# Editing a minibinder against a DUF1795 protein

The target, a DUF1795 domain-containing protein from Bacteroidota: MRLLPFFLLLCTLASAQGTKIVRDSFSISYPTGWTIDKEDPDYDPDALFSFDSPDGNNMIMFIIMNVPIDGEEMLNQQVTEFQKQLIKNPEITEFTQWGRYTGQGKILKGKLLGLTKGFVRIFVYADDDKSMLVVQQCYDDDFVTLKKDYELMEQSFRFSSDKKK

The starting 77-residue minibinder: MKFEEDKLIPVEDISDEDLNEFEPRLKKIIKAAIEEGAEAYLFKRDGKFVLAVKEDGVITAFTGPPDLVKLLVRRLL

Predicted starting complex, target first:
Amino acid sequence: MRLLPFFLLLCTLASAQGTKIVRDSFSISYPTGWTIDKEDPDYDPDALFSFDSPDGNNMIMFIIMNVPIDGEEMLNQQVTEFQKQLIKNPEITEFTQWGRYTGQGKILKGKLLGLTKGFVRIFVYADDDKSMLVVQQCYDDDFVTLKKDYELMEQSFRFSSDKKK
Amino acid sequence: MKFEEDKLIPVEDISDEDLNEFEPRLKKIIKAAIEEGAEAYLFKRDGKFVLAVKEDGVITAFTGPPDLVKLLVRRLL
């Protein structure tokens, strides 16, 4: 009987899909095993939310605002605070592309809490109508495994206004 | 081992059995603190475990990097 190999293939394909979230202003897919942190006291499914990795050691957070911000000022404030509290004397690199969006980004790399090698990746997007802050924290040892998970979230994120244009 | 409210325990005094019962965020940073020889203490407050790390005369208390990241982001909003 050849049905068992075919059935296993179908199950494998189905389990590779993430969970899609559709909201008024955006959509995003996140991978199986990640969880939304609904215990955050400021959790707002439309504006302030985060996903925790399956083992709880890594994360990505989104702040979505229906107003423009000074992206350079916001990025610099975030970088300053993370250097004070999380990563002393980090190696800093810059980037401008997150998913399909062009903005301002920095990666702070070093020892998280002075103990374990990792990074914080910070990205700010702003246009005339809206802005977004994305903050990702990941240990170096975990990133080899989690890279594709972060890529799914980054590549799947869409503002709803983009689809209308 | 019994963890009493607000009783500081040096991380090197925590047994492997107790380590295996902690949430993954906390377990990883406790192990890292032990390996680095950091001056760190575990305590319980309001039913939650908190790690206090002392560095350069400053004490930082947290449950792991994700929680600290979320706190820092919110402070600037």
């Amino acid at each position: 009987m050849r049905l068992l190999p075919f059935f296993l293939l179908l199950c494998t394909l189905a389990s590779a899909q993430g969970t899609k979230i559709v909201r008024d202003s955006f959509s995003i897919s996140y991978p199986t095993g990640w969880t939304i942190d609904k215990e955050d006291p400021d959790y707002d499914p439309d504006a302030l939310f985060s996903f925790d990795s399956p083992d709880g050691n890594n994360m990505i957070m989104f702040i979505i605002m229906n107003v423009p911000i000074d992206g350079e000022e916001m990025l610099n404030q975030q970088v300053t605070e993370f250097q004070k509290q999380l990563i002393k004397n980090p190696e800093i690199t810059e980037f401008t592309q997150w998913g399909r969006y062009t903005g301002q980004g920095k990666i702070l790399k070093g020892k998280l809490l002075g103990l374990t090698k990792g990074f914080v990746r910070i990205f700010v997007y702003a246009d005339d109508d809206k802005s977004m802050l994305v903050v990702q924290q990941c240990y170096d040892d975990d990133f080899v495994t989690l890279k594709k998970d972060y890529e799914l979230m980054e590549q799947s994120f869409r503002f709803s206004s983009d689809k209308k244009k | 081992m019994k963890f009493e409210e607000d009783k500081l325990i040096p991380v090197e005094d925590i047994s492997d059995e107790d380590l295996n019962e902690f949430e993954p965020r906390l377990k990883k940073i406790i192990k890292a603190a032990i390996e680095e020889g950091a001056e760190a203490y575990l305590f319980k407050r309001d039913g939650k475990f908190v790690l206090a790390v002392k560095e350069d005369g400053v004490i930082t208390a947290f449950t792991g990097p994700p929680d600290l990241v979320k706190l820092l982001v919110r402070r600037l909003l």

The site centred on a target sheet bearing Met59, Met61, Ile63 and Val135, flanked by a helix carrying Phe82. An acidic rim (Asp37, Asp40, Asp42, Asp52) lay to one side, and a loop displayed Leu113 and Leu115. The binder laid helix 3 across the sheet and helix 2 against that loop. All structures and effects on binding described here come from computation rather than experiment.

## Helix 3 and the approach to helix 2

The first design combined P66E, K70Y, V73S and R74K. In the binder's helix 3, Pro66 had rested on the target's Asn57 to Met59, Val73 had sat among Met61, Ile63, Phe82 and Val135, and Lys70 and Arg74 had paired with the acidic rim. Computed binding went down sharply, and no reliable complex emerged. Lost packing and charge pairing could both have contributed, but no single edit could be blamed.

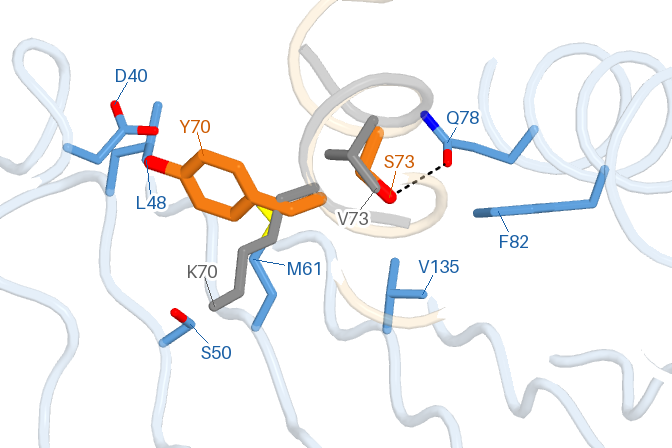
K70Y and V73S near the target's Asp40, Met61, Phe82 and Val135, with old side chains gray, new ones orange and target residues blue. In every panel, a dashed line is a polar contact in that particular model; the text follows the consensus of the predictions, so the two can differ.

E23P replaced a glutamate in the loop before helix 2 that had no lasting contact with the target. Computed binding went up by a wide margin, and this became the working design. The proline made no lasting contact either, although the binder's Val53 and Leu68 now reached the target's Leu115 and Leu113, while Pro65 lost contacts. Proline may have stiffened the loop and adjusted the fit; the contacts alone did not explain the gain.

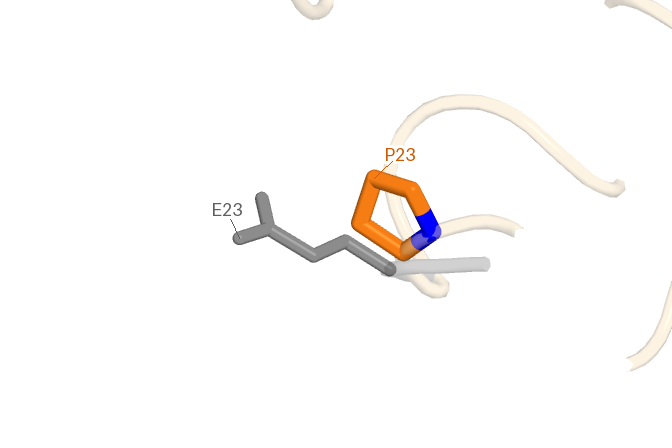
E23P, with no target residue near enough to draw.

P66L altered the beginning of helix 3, where the proline lay against the target's Gly56 to Met59. Computed binding dropped steeply, leaving no dependable docking arrangement. Proline suits a helix's first turn, and its compact ring probably fitted this spot better than a longer side chain could.

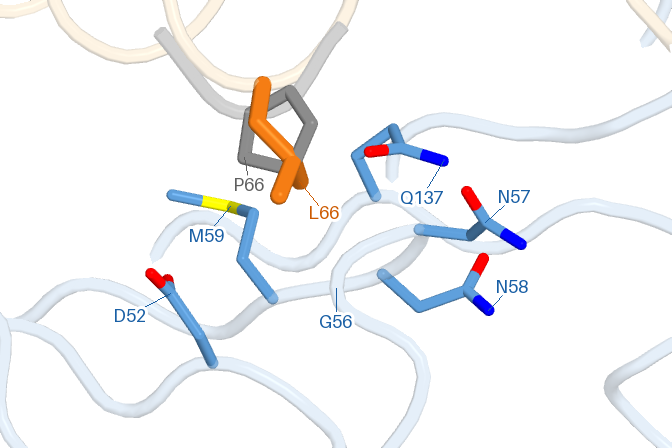
P66L beside the target's Gly56, Asn57, Asn58 and Met59.

## Strand 2 and the Leu113 loop

E55Y changed a strand 2 glutamate that touched the target's Lys88 and Leu113. Computed binding went up greatly, and the edit was kept. Tyr55 spread across the target's Gln85, Leu86, Lys88, Leu113 and Gly114 and hydrogen-bonded to the Lys88 backbone. An aromatic ring with a polar tip plausibly suited this partly greasy surface better than a carboxylate.

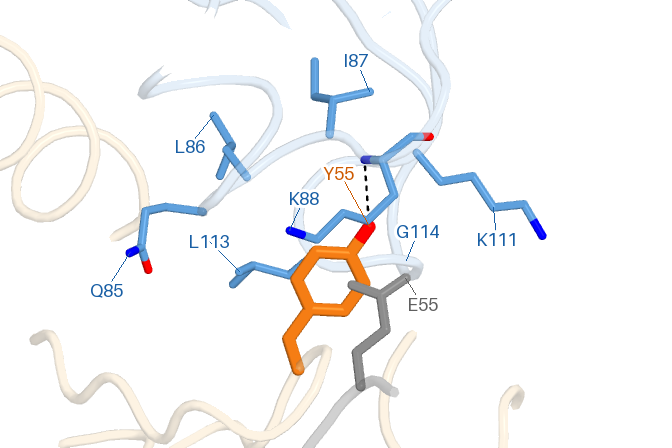
E55Y among the target's Gln85, Leu86, Lys88 and Leu113.

## The central sheet and the Phe82 helix

In V73T, the outgoing valine had contacted the target's Met61, Phe82 and Val135. Computed binding held about level, so the working design stayed as it was. Thr73 kept Met61 and Val135 and traded Phe82 for Leu133, its valine-like shape apparently an adequate substitute.

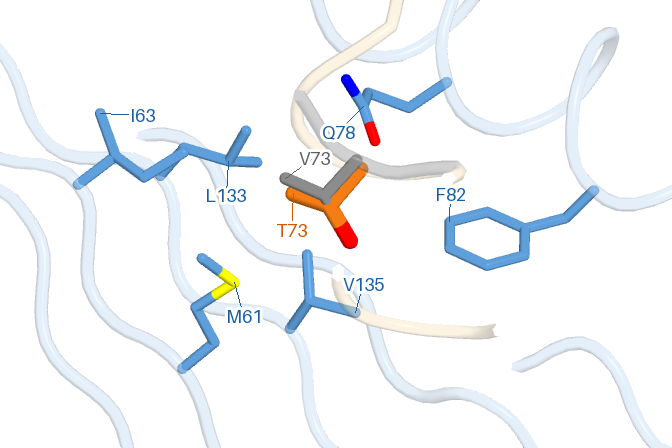
V73T facing the target's Met61, Phe82, Leu133 and Val135.

L72Y enlarged the neighbouring binder residue, which leaned on the target's Glu81, Phe82 and Gln85. There was no real change in computed binding, and the edit was not retained. The tyrosine exchanged Glu81 for Leu86, suggesting room for a ring but little reward.

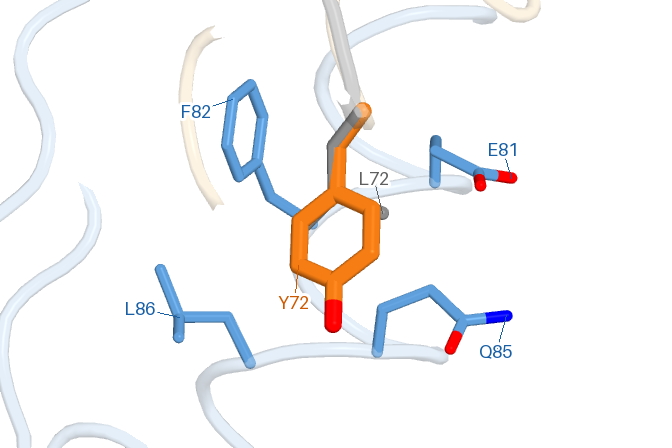
L72Y alongside the target's Glu81, Phe82, Gln85 and Leu86.

L72P replaced the same leucine on the same target helix. Down went computed binding, a long way, and the binder could not be placed with confidence. Since tyrosine had been tolerated, the likely trouble was the backbone: proline cannot donate the hydrogen bond that the middle of a helix needs.

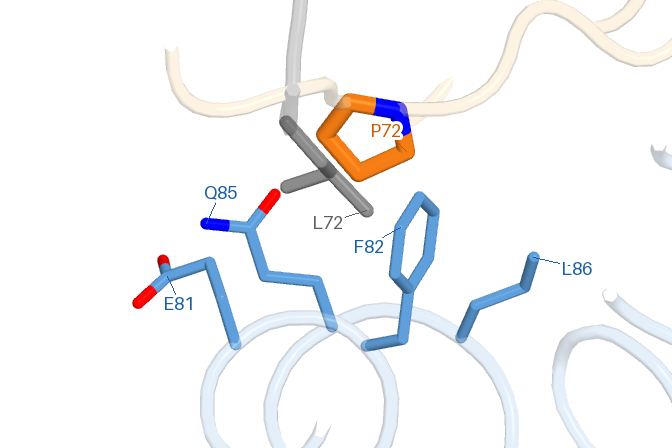
L72P opposite the target's Glu81, Phe82, Gln85 and Leu86.

The next design combined P24E, T60H, V73T and L76A. The binder's Pro24 had touched the target's Asp55 and Asn57, Thr60 in strand 3 had only grazed Leu113, Val73 had faced the sheet, and Leu76 had covered Gln77, Gln78 and Glu81. Computed binding went up, and all four edits entered the working design.

His60 hydrogen-bonded to the target's Gln85 and rested against Leu113, while Ala76 made backbone hydrogen bonds to Gln77 and Gln78. Glu24 kept the proline's partners, and Thr73 stayed on Met61 and Val135. V73T alone had been neutral, so the new hydrogen bonds were a plausible source of the gain, though no edit could claim it individually.

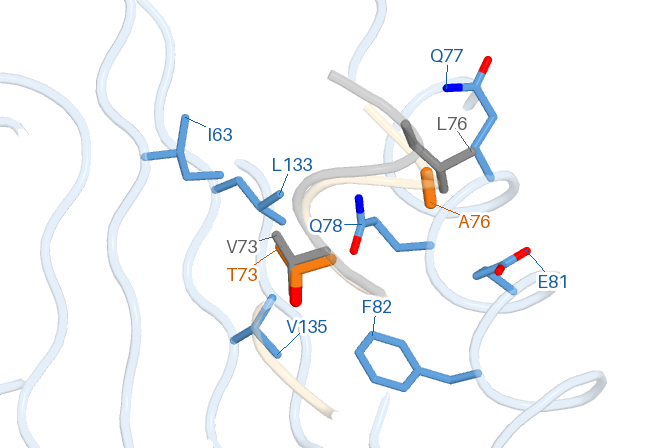
V73T and L76A near the target's Gln77, Gln78, Glu81 and Val135.

## The binder's strands and charged residues

K54V changed a strand 2 lysine with no stable target partner. Computed binding barely moved, and the edit was dropped. Valine found no partner either, as expected if this side chain pointed away from the site.

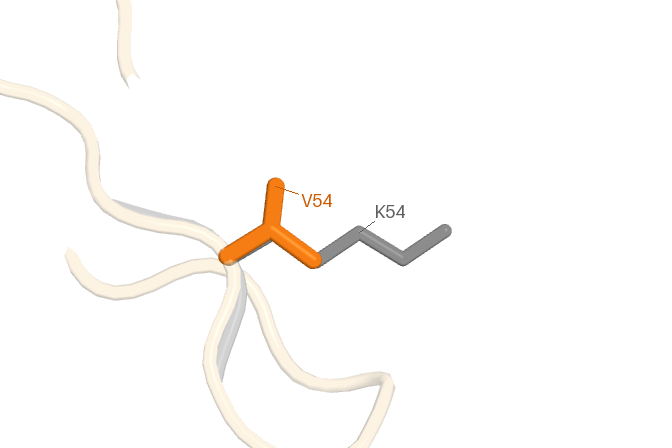
K54V, with no target residue within drawing range.

R75G removed a helix 3 arginine that formed a salt bridge with the target's Glu81. Computed binding stayed much the same, and the working design kept its arginine. Glycine made no persistent contact, so this ion pair probably contributed little.

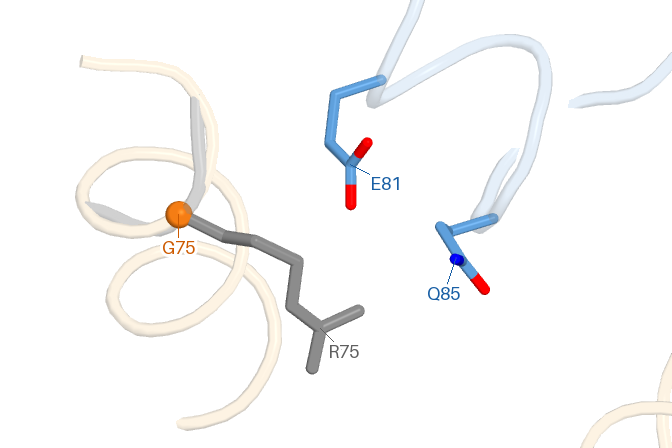
R75G near the target's Glu81 and Gln85.

E24Q, R25H, K28Y and K70N came together. The binder's Glu24 had touched the target's Asp55 and Asn57, while Arg25 had formed a salt bridge with Asp52, Lys28 with Asp55 and Asp142, and Lys70 with Asp37 and Asp52. Computed binding went down, and the set was discarded. Gln24 only brushed its old partners, His25 lay on the target's Gly56 and Asn57, Tyr28 met Thr116 and Tyr139, and Asn70 hydrogen-bonded to Asp40. Stripping so much positive charge from an acidic site was a likely cause, though the edits were not separated.

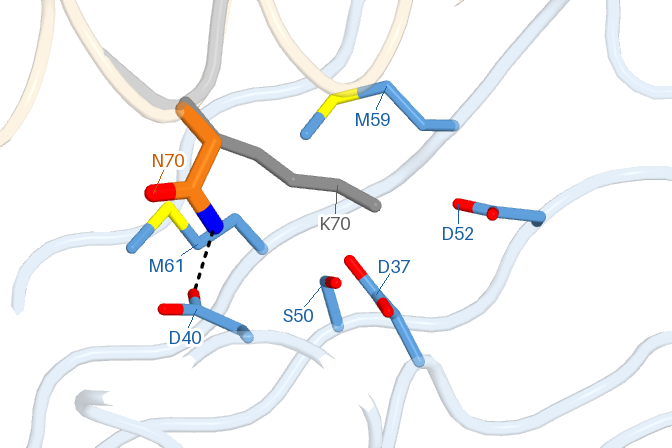
K70N among the target's Asp37, Asp40, Asp52 and Met61.

V58I lengthened a strand 3 valine that just reached the target's Gln85. The design left computed binding essentially unchanged and was set aside. Isoleucine made the same glancing contact, its extra carbon apparently finding nothing to fill.

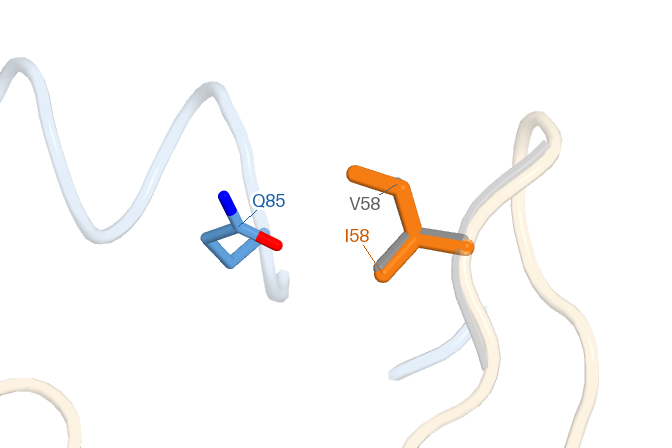
V58I next to the target's Gln85.

## The Gly56 loop, the acidic rim and helix 1

Another design joined K48V, P66H, R74S and A76I. The binder's Lys48 had paired with the target's Glu39, and Arg74 with Asp40 and Asp42; Pro66 had sat on Gly56 to Met59, and Ala76 by Gln77, Gln78 and Glu81. Computed binding went down heavily, and none was adopted. The salt bridges from both edited basic residues vanished, His66 shifted to the target's Asp52, and Ile76 packed without alanine's backbone hydrogen bonds. Losing the proline was suspect given P66L, but the other edits could have shared the cost.

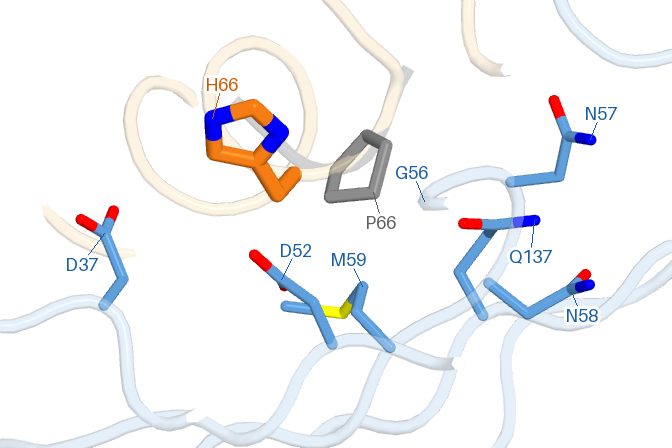
P66H near the target's Asp52, Gly56, Asn57 and Met59.

R25S shortened the helix 2 arginine that paired with the target's Asp52 and touched Asp55 and Gly56. Computed binding was about the same, and the working design stood. Ser25 lost the salt bridge but kept the Gly56 contact and a backbone hydrogen bond to Asp55. That charge therefore seemed dispensable, perhaps because the binder's Lys70 also served Asp52.

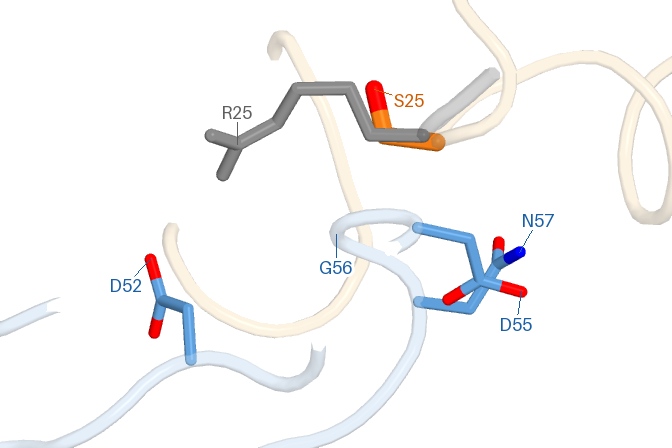
R25S beside the target's Asp52, Asp55, Gly56 and Asn57.

D16E edited a helix 1 aspartate that did not engage the target. It made no appreciable difference to computed binding and was not carried forward. Glutamate preserved the charge and likewise had no steady partner.

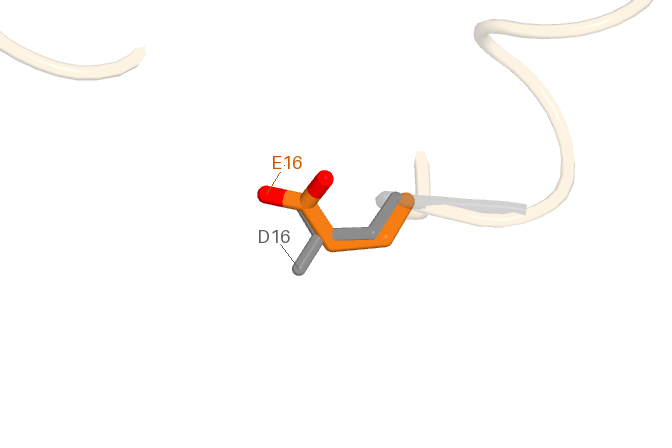
D16E, with no target residue close enough to show.

R25N, H60A, P66H and R75N were then combined. The binder's arginines had paired with the target's Asp52 and Glu81, His60 had hydrogen-bonded to Gln85, and Pro66 had lain on Gly56 to Met59. Computed binding went down, so the working design was unchanged. Asn25 kept its backbone bond, Asn75 hydrogen-bonded to the target's Glu81, Ala60 lost Gln85, and His66 touched Asp52 and Met59. The binder's Lys70 also lost Asp52. Each arginine had proved replaceable alone, which pointed tentatively to positions 60 and 66.

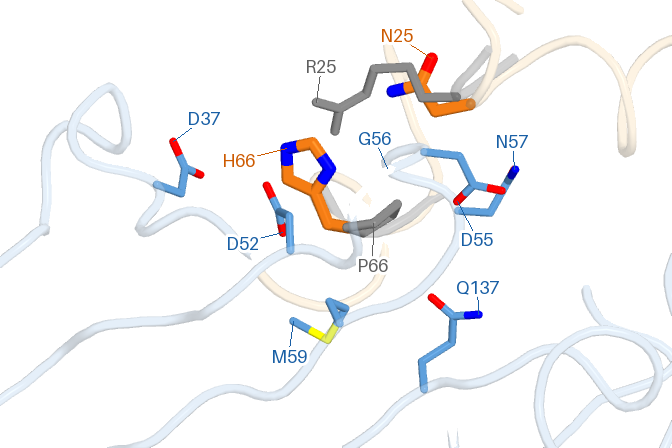
P66H and R25N around the target's Asp52, Asp55, Gly56 and Met59.

## What the target wants

The best design carried E23P, P24E, E55Y, T60H, V73T and L76A. Its modelled interface was confident, and its computed binding was far above that of the start.

Its sequence: MKFEEDKLIPVEDISDEDLNEFPERLKKIIKAAIEEGAEAYLFKRDGKFVLAVKYDGVIHAFTGPPDLVKLLTRRAL

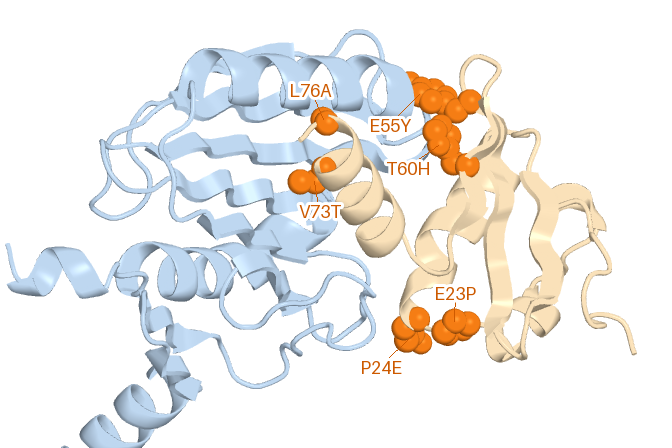
The final complex, with the target pale blue, the binder pale orange and side chains differing from the start as orange spheres.

The predictions favored proline at binder position 23, tyrosine at 55 between the target's Leu86 and Leu113, and proline at 66 against Gly56 to Met59. Over the sheet and the Phe82 helix, they accepted valine or threonine at 73 and leucine or tyrosine at 72. With support only from combined edits, they also favored histidine at 60 facing Gln85, alanine at 76, and basic residues at 28, 48, 70 and 74 opposite the target's acids.

Single edits at binder positions 16, 25, 54, 58 and 75 mattered little. The predictions argued against replacing Pro66, putting proline in the middle of helix 3, or removing several positive charges at once.